The target is a phage gp6-like head-tail connector protein from Arcobacteraceae.

Target sequence: MIVQKVVPTQTDIDNILSLAVAKKFIKVIDIEDDTDIQDFINSAITEAQDITNRQFASATYEMYLSNFPGENFKFQKNPVQEIVSIEYMDINGVYQTIDSTSYYLFNEYEVGKIVFNTTPNVQIKNHKQAVRITFKSGYTTNFPADLRQWLKVRVSTLYEFREELTAGVSIAKNNHVDSILQRYRIRS

Starting minibinder sequence: SAESQLYDMAELLRSLRFMLRHGFGDRERTESDIRILEEQIETFQEQNNLSYTLSEDDGGRIEVYRNN

Backbone model:
Amino acid sequence: MIVQKVVPTQTDIDNILSLAVAKKFIKVIDIEDDTDIQDFINSAITEAQDITNRQFASATYEMYLSNFPGENFKFQKNPVQEIVSIEYMDINGVYQTIDSTSYYLFNEYEVGKIVFNTTPNVQIKNHKQAVRITFKSGYTTNFPADLRQWLKVRVSTLYEFREELTAGVSIAKNNHVDSILQRYRIRS
Amino acid sequence: SAESQLYDMAELLRSLRFMLRHGFGDRERTESDIRILEEQIETFQEQNNLSYTLSEDDGGRIEVYRNN
Repeated sequence: MIVQKVVPTQTDIDNILSLAVAKKFIKVIDIEDDTDIQDFINSAITEAQDITNRQFASATYEMYLSNFPGENFKFQKNPVQEIVSIEYMDINGVYQTIDSTSYYLFNEYEVGKIVFNTTPNVQIKNHKQAVRITFKSGYTTNFPADLRQWLKVRVSTLYEFREELTAGVSIAKNNHVDSILQRYRIRS
Repeated sequence: SAESQLYDMAELLRSLRFMLRHGFGDRERTESDIRILEEQIETFQEQNNLSYTLSEDDGGRIEVYRNN
């Protein structure tokens, strides 16, 4: 089970594609459509995250496991920025924190893994949520420029389609960025 | 090619349906946009002698299938 403990802020979203950058790409100067364009940005980011199986805007997750992860464990929300904590339920049902020096994050290409320097030697409660891992995922810097280009083009396509409907003209633009999302797909 | 343009229209339809499903933007406006685009896809196929079906999978993806 995995839950988003801390949702992305507007600053985290703007780091991926800001309203100003999107408007400059579309060549929109006024503010009348700002709400619509922000909706397109939010939708495009969420859609691309689903297609690529990636977190773009930084978010904090809590993941629950019945036991400590094994050697084949892979994080499901990538890229992983850091492991905030690993906790286990003791026999009294109380979460205890594993020493952060006993493990580290290993990003194998674009998939986060956990490497234990010291195997946890603790009594863990038999429980479906016996282990809780808190981690951060997404891009803080170096968000890929071609992923951002896909977002810009998608927002532009949505905006221009709506403008063309208003004018009574029908057009679908040839989108030459389709392969970008496929190249960034993380298979899990 | 006409098939390439049809694929682009299907991609836009997916994005609009994604907006509707996830509650981004104005619901009524988005529903209207979807209906208009569906009509445009039908007209485009007729004008280009194409016969494809657009279907939606469990994840909301639009797939384009050639009719027999």

All structures and effects on binding are computational predictions, not measurements.

What F18K does to predicted binding is weaken it sharply. In the starting design, Phe18 on the binder's first helix lies against target Thr46 and Glu47, whereas the variant has no reliable placement. A flexible, charged lysine probably cannot replace the ring's packing, even beside a glutamate.

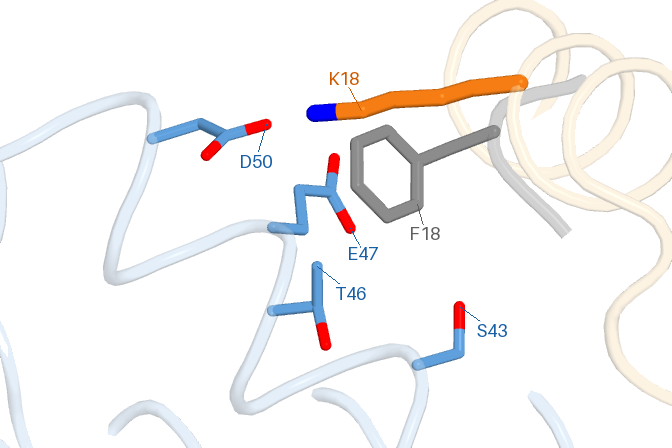
F18K laid onto the earlier pose, with the old side chain gray, the new one orange, and target Ser43, Thr46, Glu47 and Asp50 blue. Here and below, any dashes link polar atoms that lie close in one sampled model; only those that persist from model to model count as bonds in the text.

With L12I, the binder's predicted affinity holds roughly steady. Leu12, on the first helix, touches target Thr157, Leu158 and Phe161, and isoleucine trades Leu158 for Ile171. An equally sized hydrophobic residue seems acceptable, but the swap is not kept.

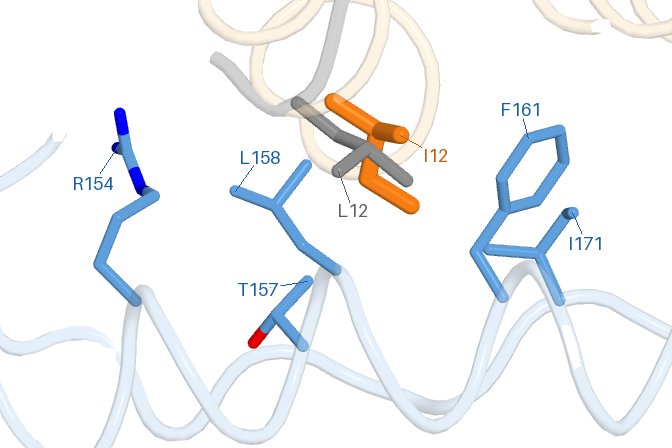
L12I beside target Thr157, Leu158, Phe161 and Ile171.

Modelled engagement of the target by the R14Y variant is essentially unchanged. Binder Arg14 forms a salt bridge with target Glu47 but sits near the target's positive Arg154, while tyrosine simply rests against Glu47. Losing both attraction and repulsion may even out, and Arg14 stays.

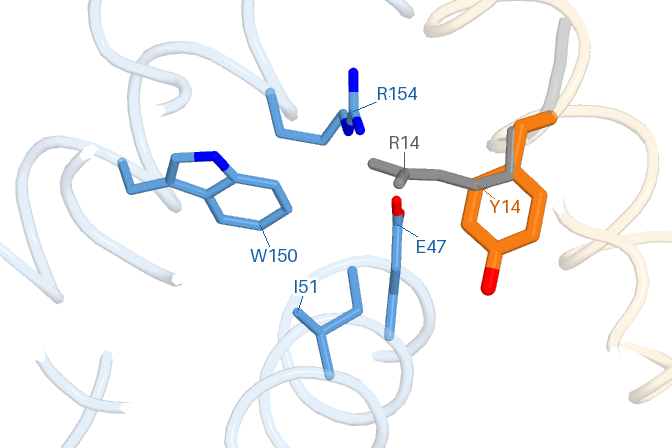
R14Y beside target Glu47, Ile51, Trp150 and Arg154.

When introduced together, R14D, L16R and R29K severely impair predicted binding. No dependable complex emerges. Aspartate would face target Glu47 with a like charge, and arginine would put a charge where binder Leu16 meets hydrophobic target Leu158 and Phe161. On the second helix, Lys29 would remain positive near target Arg162. The first two swaps look more disruptive, but none is isolated.

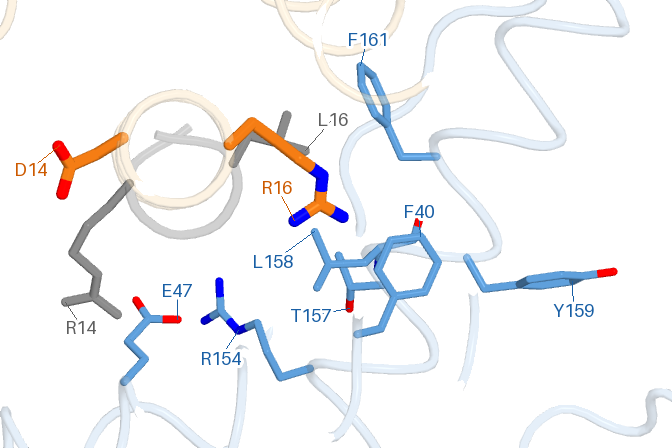
R14D and L16R laid onto the earlier pose, near target Glu47, Arg154, Leu158 and Phe161.

In models of the complex, the D33A variant binds more favorably than the best design so far. Asp33, on the binder's second helix, forms a salt bridge with target Arg162 and touches Leu165. Alanine gives up the bridge and nestles against target Phe161 and Leu165, suggesting that this hydrophobic surface suits a methyl group better than a carboxylate. D33A is carried forward.

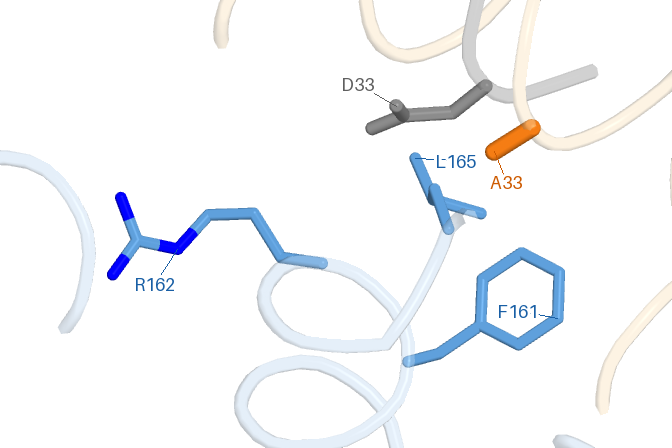
D33A beside target Phe161, Arg162 and Leu165.

The predicted effect of S15N is to weaken binding greatly. Ser15, on the binder's first helix, hydrogen-bonds to target Glu47 and Arg154, while the variant's position is uncertain. The larger amide may not fit where the small hydroxyl does.

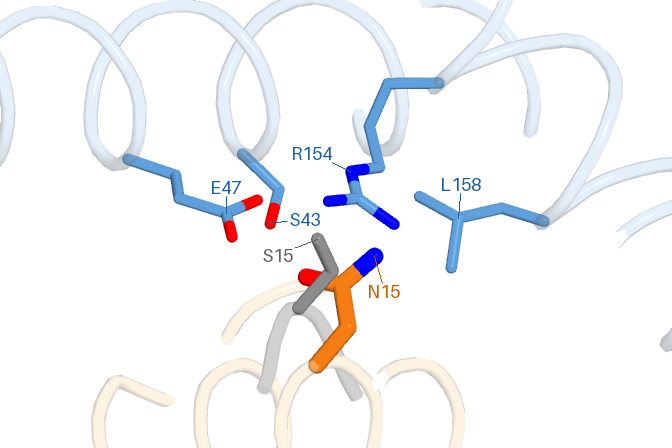
S15N beside target Ser43, Glu47, Arg154 and Leu158.

When the binder is modified through F24H, its computed affinity falls steeply. Phe24, in the loop after the first helix, covers target Asn42, Ser43 and Thr46. Histidine contacts only Ser43, and its new hydrogen bond there apparently cannot make up for the lost packing.

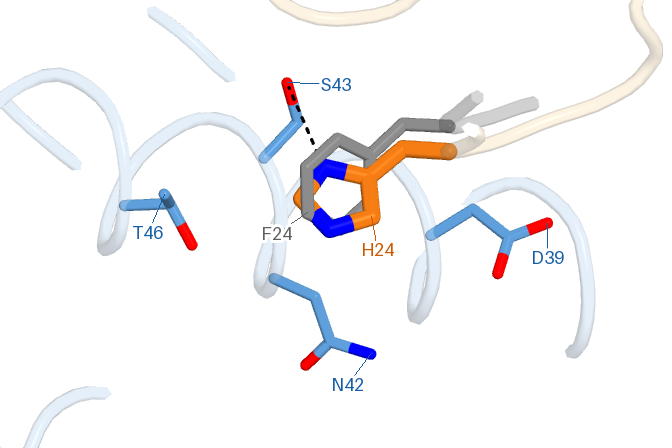
F24H beside target Asp39, Asn42, Ser43 and Thr46.

Predicted engagement of the target by the S4L variant wanes. Neither serine nor leucine at this site, early in the binder's first helix, touches the target consistently, so the contacts do not explain the decline.

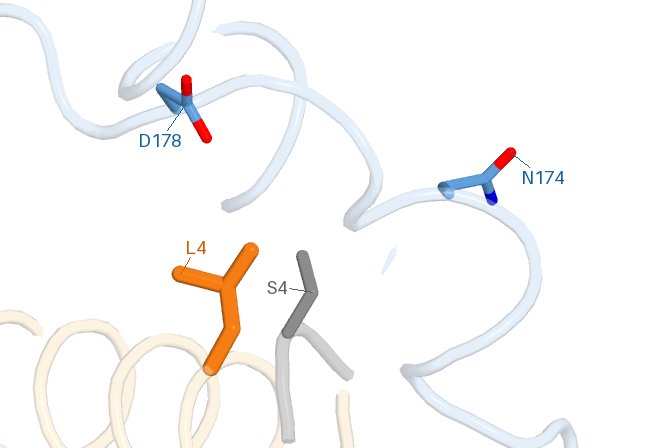
S4L with target Asn174 and Asp178.

Introduced together, Y7I, L12M and G59R are expected to impair binding badly. Beforehand, binder Tyr7 grazes target Ser179, Leu12 sits against target Thr157, Leu158 and Phe161, and the backbone of loop residue Gly59 hydrogen-bonds to target Gln182. The variant cannot be placed reliably. Altered packing or a less pliable loop could be responsible, but the swaps cannot be separated.

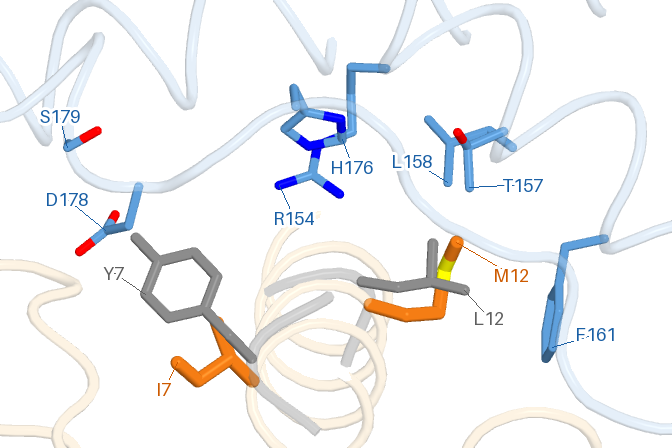
L12M and Y7I with target Thr157, Leu158, Phe161 and Ser179.

In the modelled complex, the variant with Y7S, F18Q and M19K binds far less favorably than the best design so far. Its contacts are uncertain. Binder Tyr7 has little contact to lose, but Phe18 spans target Thr46, Glu47 and Asp50, and Met19 meets target Phe40, Ser43 and Leu158. Removing the Phe18 ring and burying a lysine are both plausible causes.

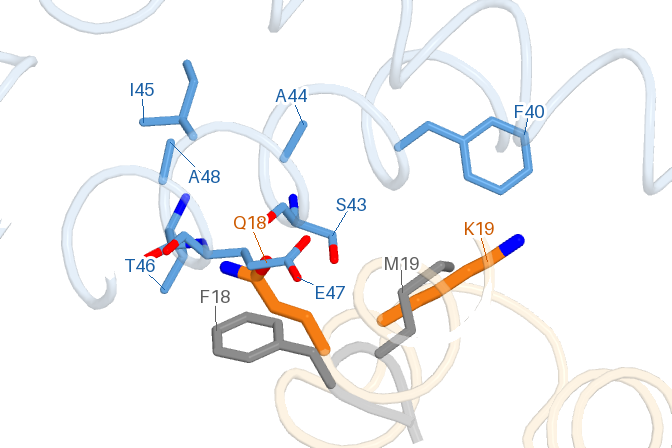
M19K and F18Q laid onto the earlier pose, near target Phe40, Ser43, Thr46 and Glu47.

What L12F does to computed binding is weaken it drastically. Binder Leu12 fits against target Thr157, Leu158 and Phe161, but phenylalanine yields no convincing arrangement. Since isoleucine is tolerated, the likely problem is the ring's bulk and rigidity.

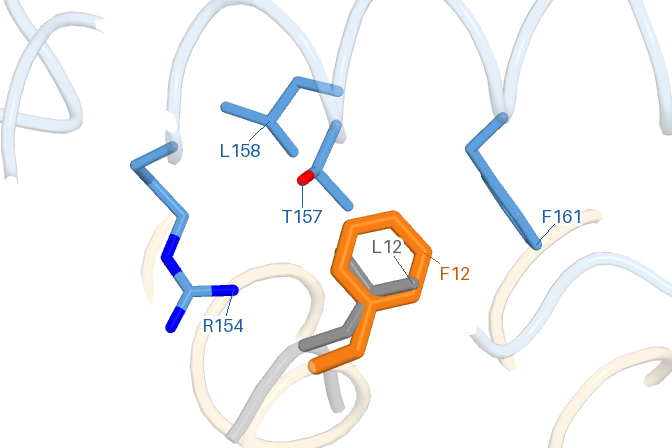
L12F beside target Arg154, Thr157, Leu158 and Phe161.

With D8S, F18H and R61F, the binder's predicted affinity rises. Binder Asp8 hydrogen-bonds to target His176, whereas Ser8 bonds to Asn174 and the backbone of Asn175 and His176 in that same target loop. Binder His18 keeps a ring against target Thr46 and Glu47, adding hydrogen bonds to Thr46 and the backbone of Ser43 and Glu47.

On the binder's second strand, Arg61 hydrogen-bonds to target Gln182 but lies near the positive Arg185 and Arg187. Phe61 removes that like charge and settles against target Ile51, Asp178, Leu181, Gln182 and Arg185. Any of these changes could help, and none can be credited alone. All three are carried forward, although binder Phe24 loses touch with target Thr46, as does Ala33 with target Phe161.

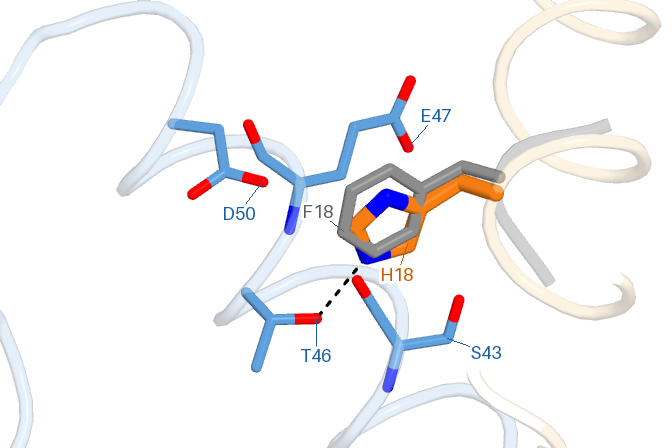
F18H beside target Ser43, Thr46, Glu47 and Asp50.

Computed engagement of the target by the S4D variant stays about the same. Binder Ser4 now hydrogen-bonds to target Asn174, while aspartate only brushes Asn174 and His176. That bond appears dispensable, but the swap is not adopted.

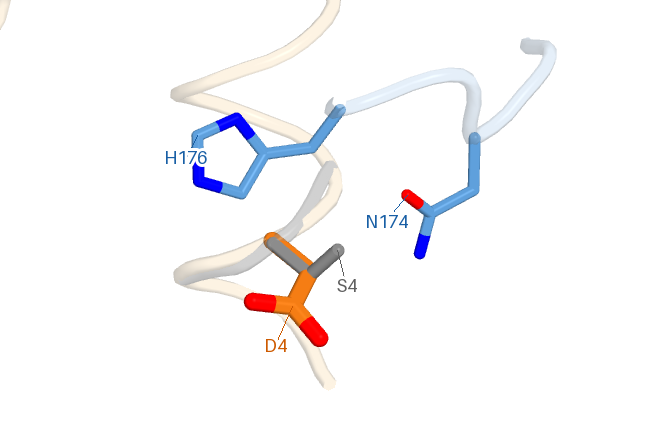
S4D beside target Asn174 and His176.

When introduced into this binder, L37A has little effect on predicted binding. Both leucine and alanine reach target Phe161 from the second helix, which may explain why the shorter side chain suffices. Leu37 is retained.

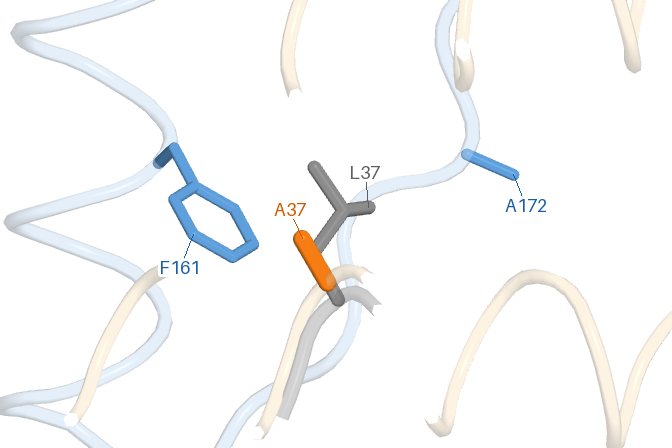
L37A beside target Phe161 and Ala172.

As modelled, the variant with E3R, I36V and L37A binds less favorably than the best design so far. Binder position 3 makes no lasting contact before or after, and Val36, like isoleucine, meets target Leu165. Ala37 leaves target Phe161 and only skims Ile171, while binder Ser8 loses its hydrogen bond to target Asn174. Trimming the second helix may shift how the binder sits.

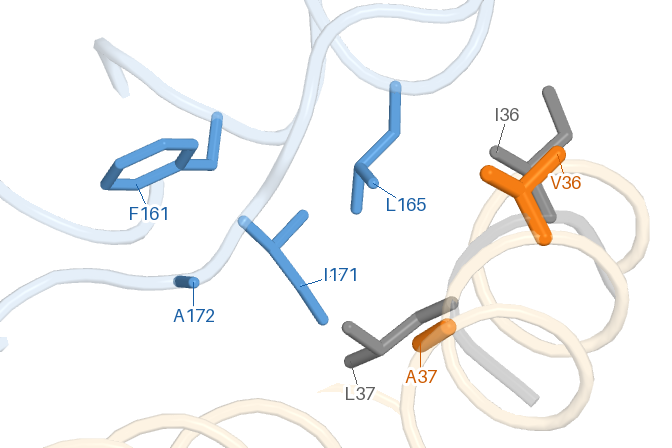
L37A and I36V with target Phe161, Leu165, Ile171 and Ala172.

What I36V alone does to predicted binding is weaken it. Valine still touches target Leu165, but binder Phe61 loses contact with target Ile51 and Leu181, and Ser8 loses its bond to the backbone of target Asn175. Isoleucine's extra carbon may help seat the whole binder, which could also account for the preceding result.

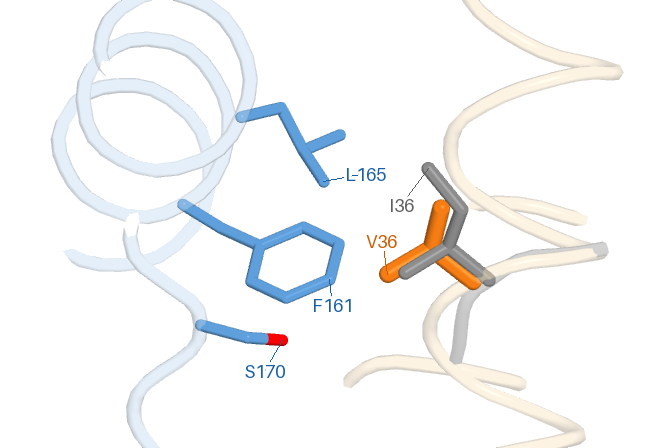
I36V beside target Phe161, Leu165 and Ser170.

The best design overall carries D8S, F18H, D33A and R61F, and is predicted to bind far better than the starting design.

Final sequence: SAESQLYSMAELLRSLRHMLRHGFGDRERTESAIRILEEQIETFQEQNNLSYTLSEDDGGFIEVYRNN

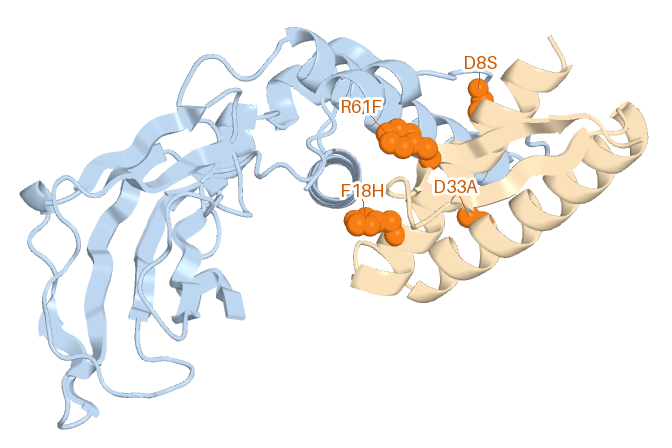
The final complex, with the target pale blue, the binder pale orange and the side chains changed by D8S, F18H, D33A and R61F as orange spheres.

The predictions favor a binder whose first helix carries the interface, with nonpolar Leu12, Leu16 and Met19 against the target surface formed by Phe40, Leu158 and Phe161. Binder position 12 suits leucine or isoleucine, position 15 a small serine bonding to target Glu47 and Arg154, and position 18 a ring, either histidine or phenylalanine. Binder Glu11 and Arg14 add salt bridges, though tyrosine can replace the latter.

Around that helix, the models favor Phe24 against target Asn42 and Ser43, and Ala33 and Ile36 near target Leu165. Ser8 along the target's Asn174 loop and Phe61 against target Ile51 and Leu181 are favored as a set with His18. The swaps to avoid are phenylalanine at binder position 12, asparagine at 15, lysine at 18, histidine at 24, valine at 36 and leucine at 4. Charges at 16 and 19 also look unfavorable, although that evidence comes only from combined swaps.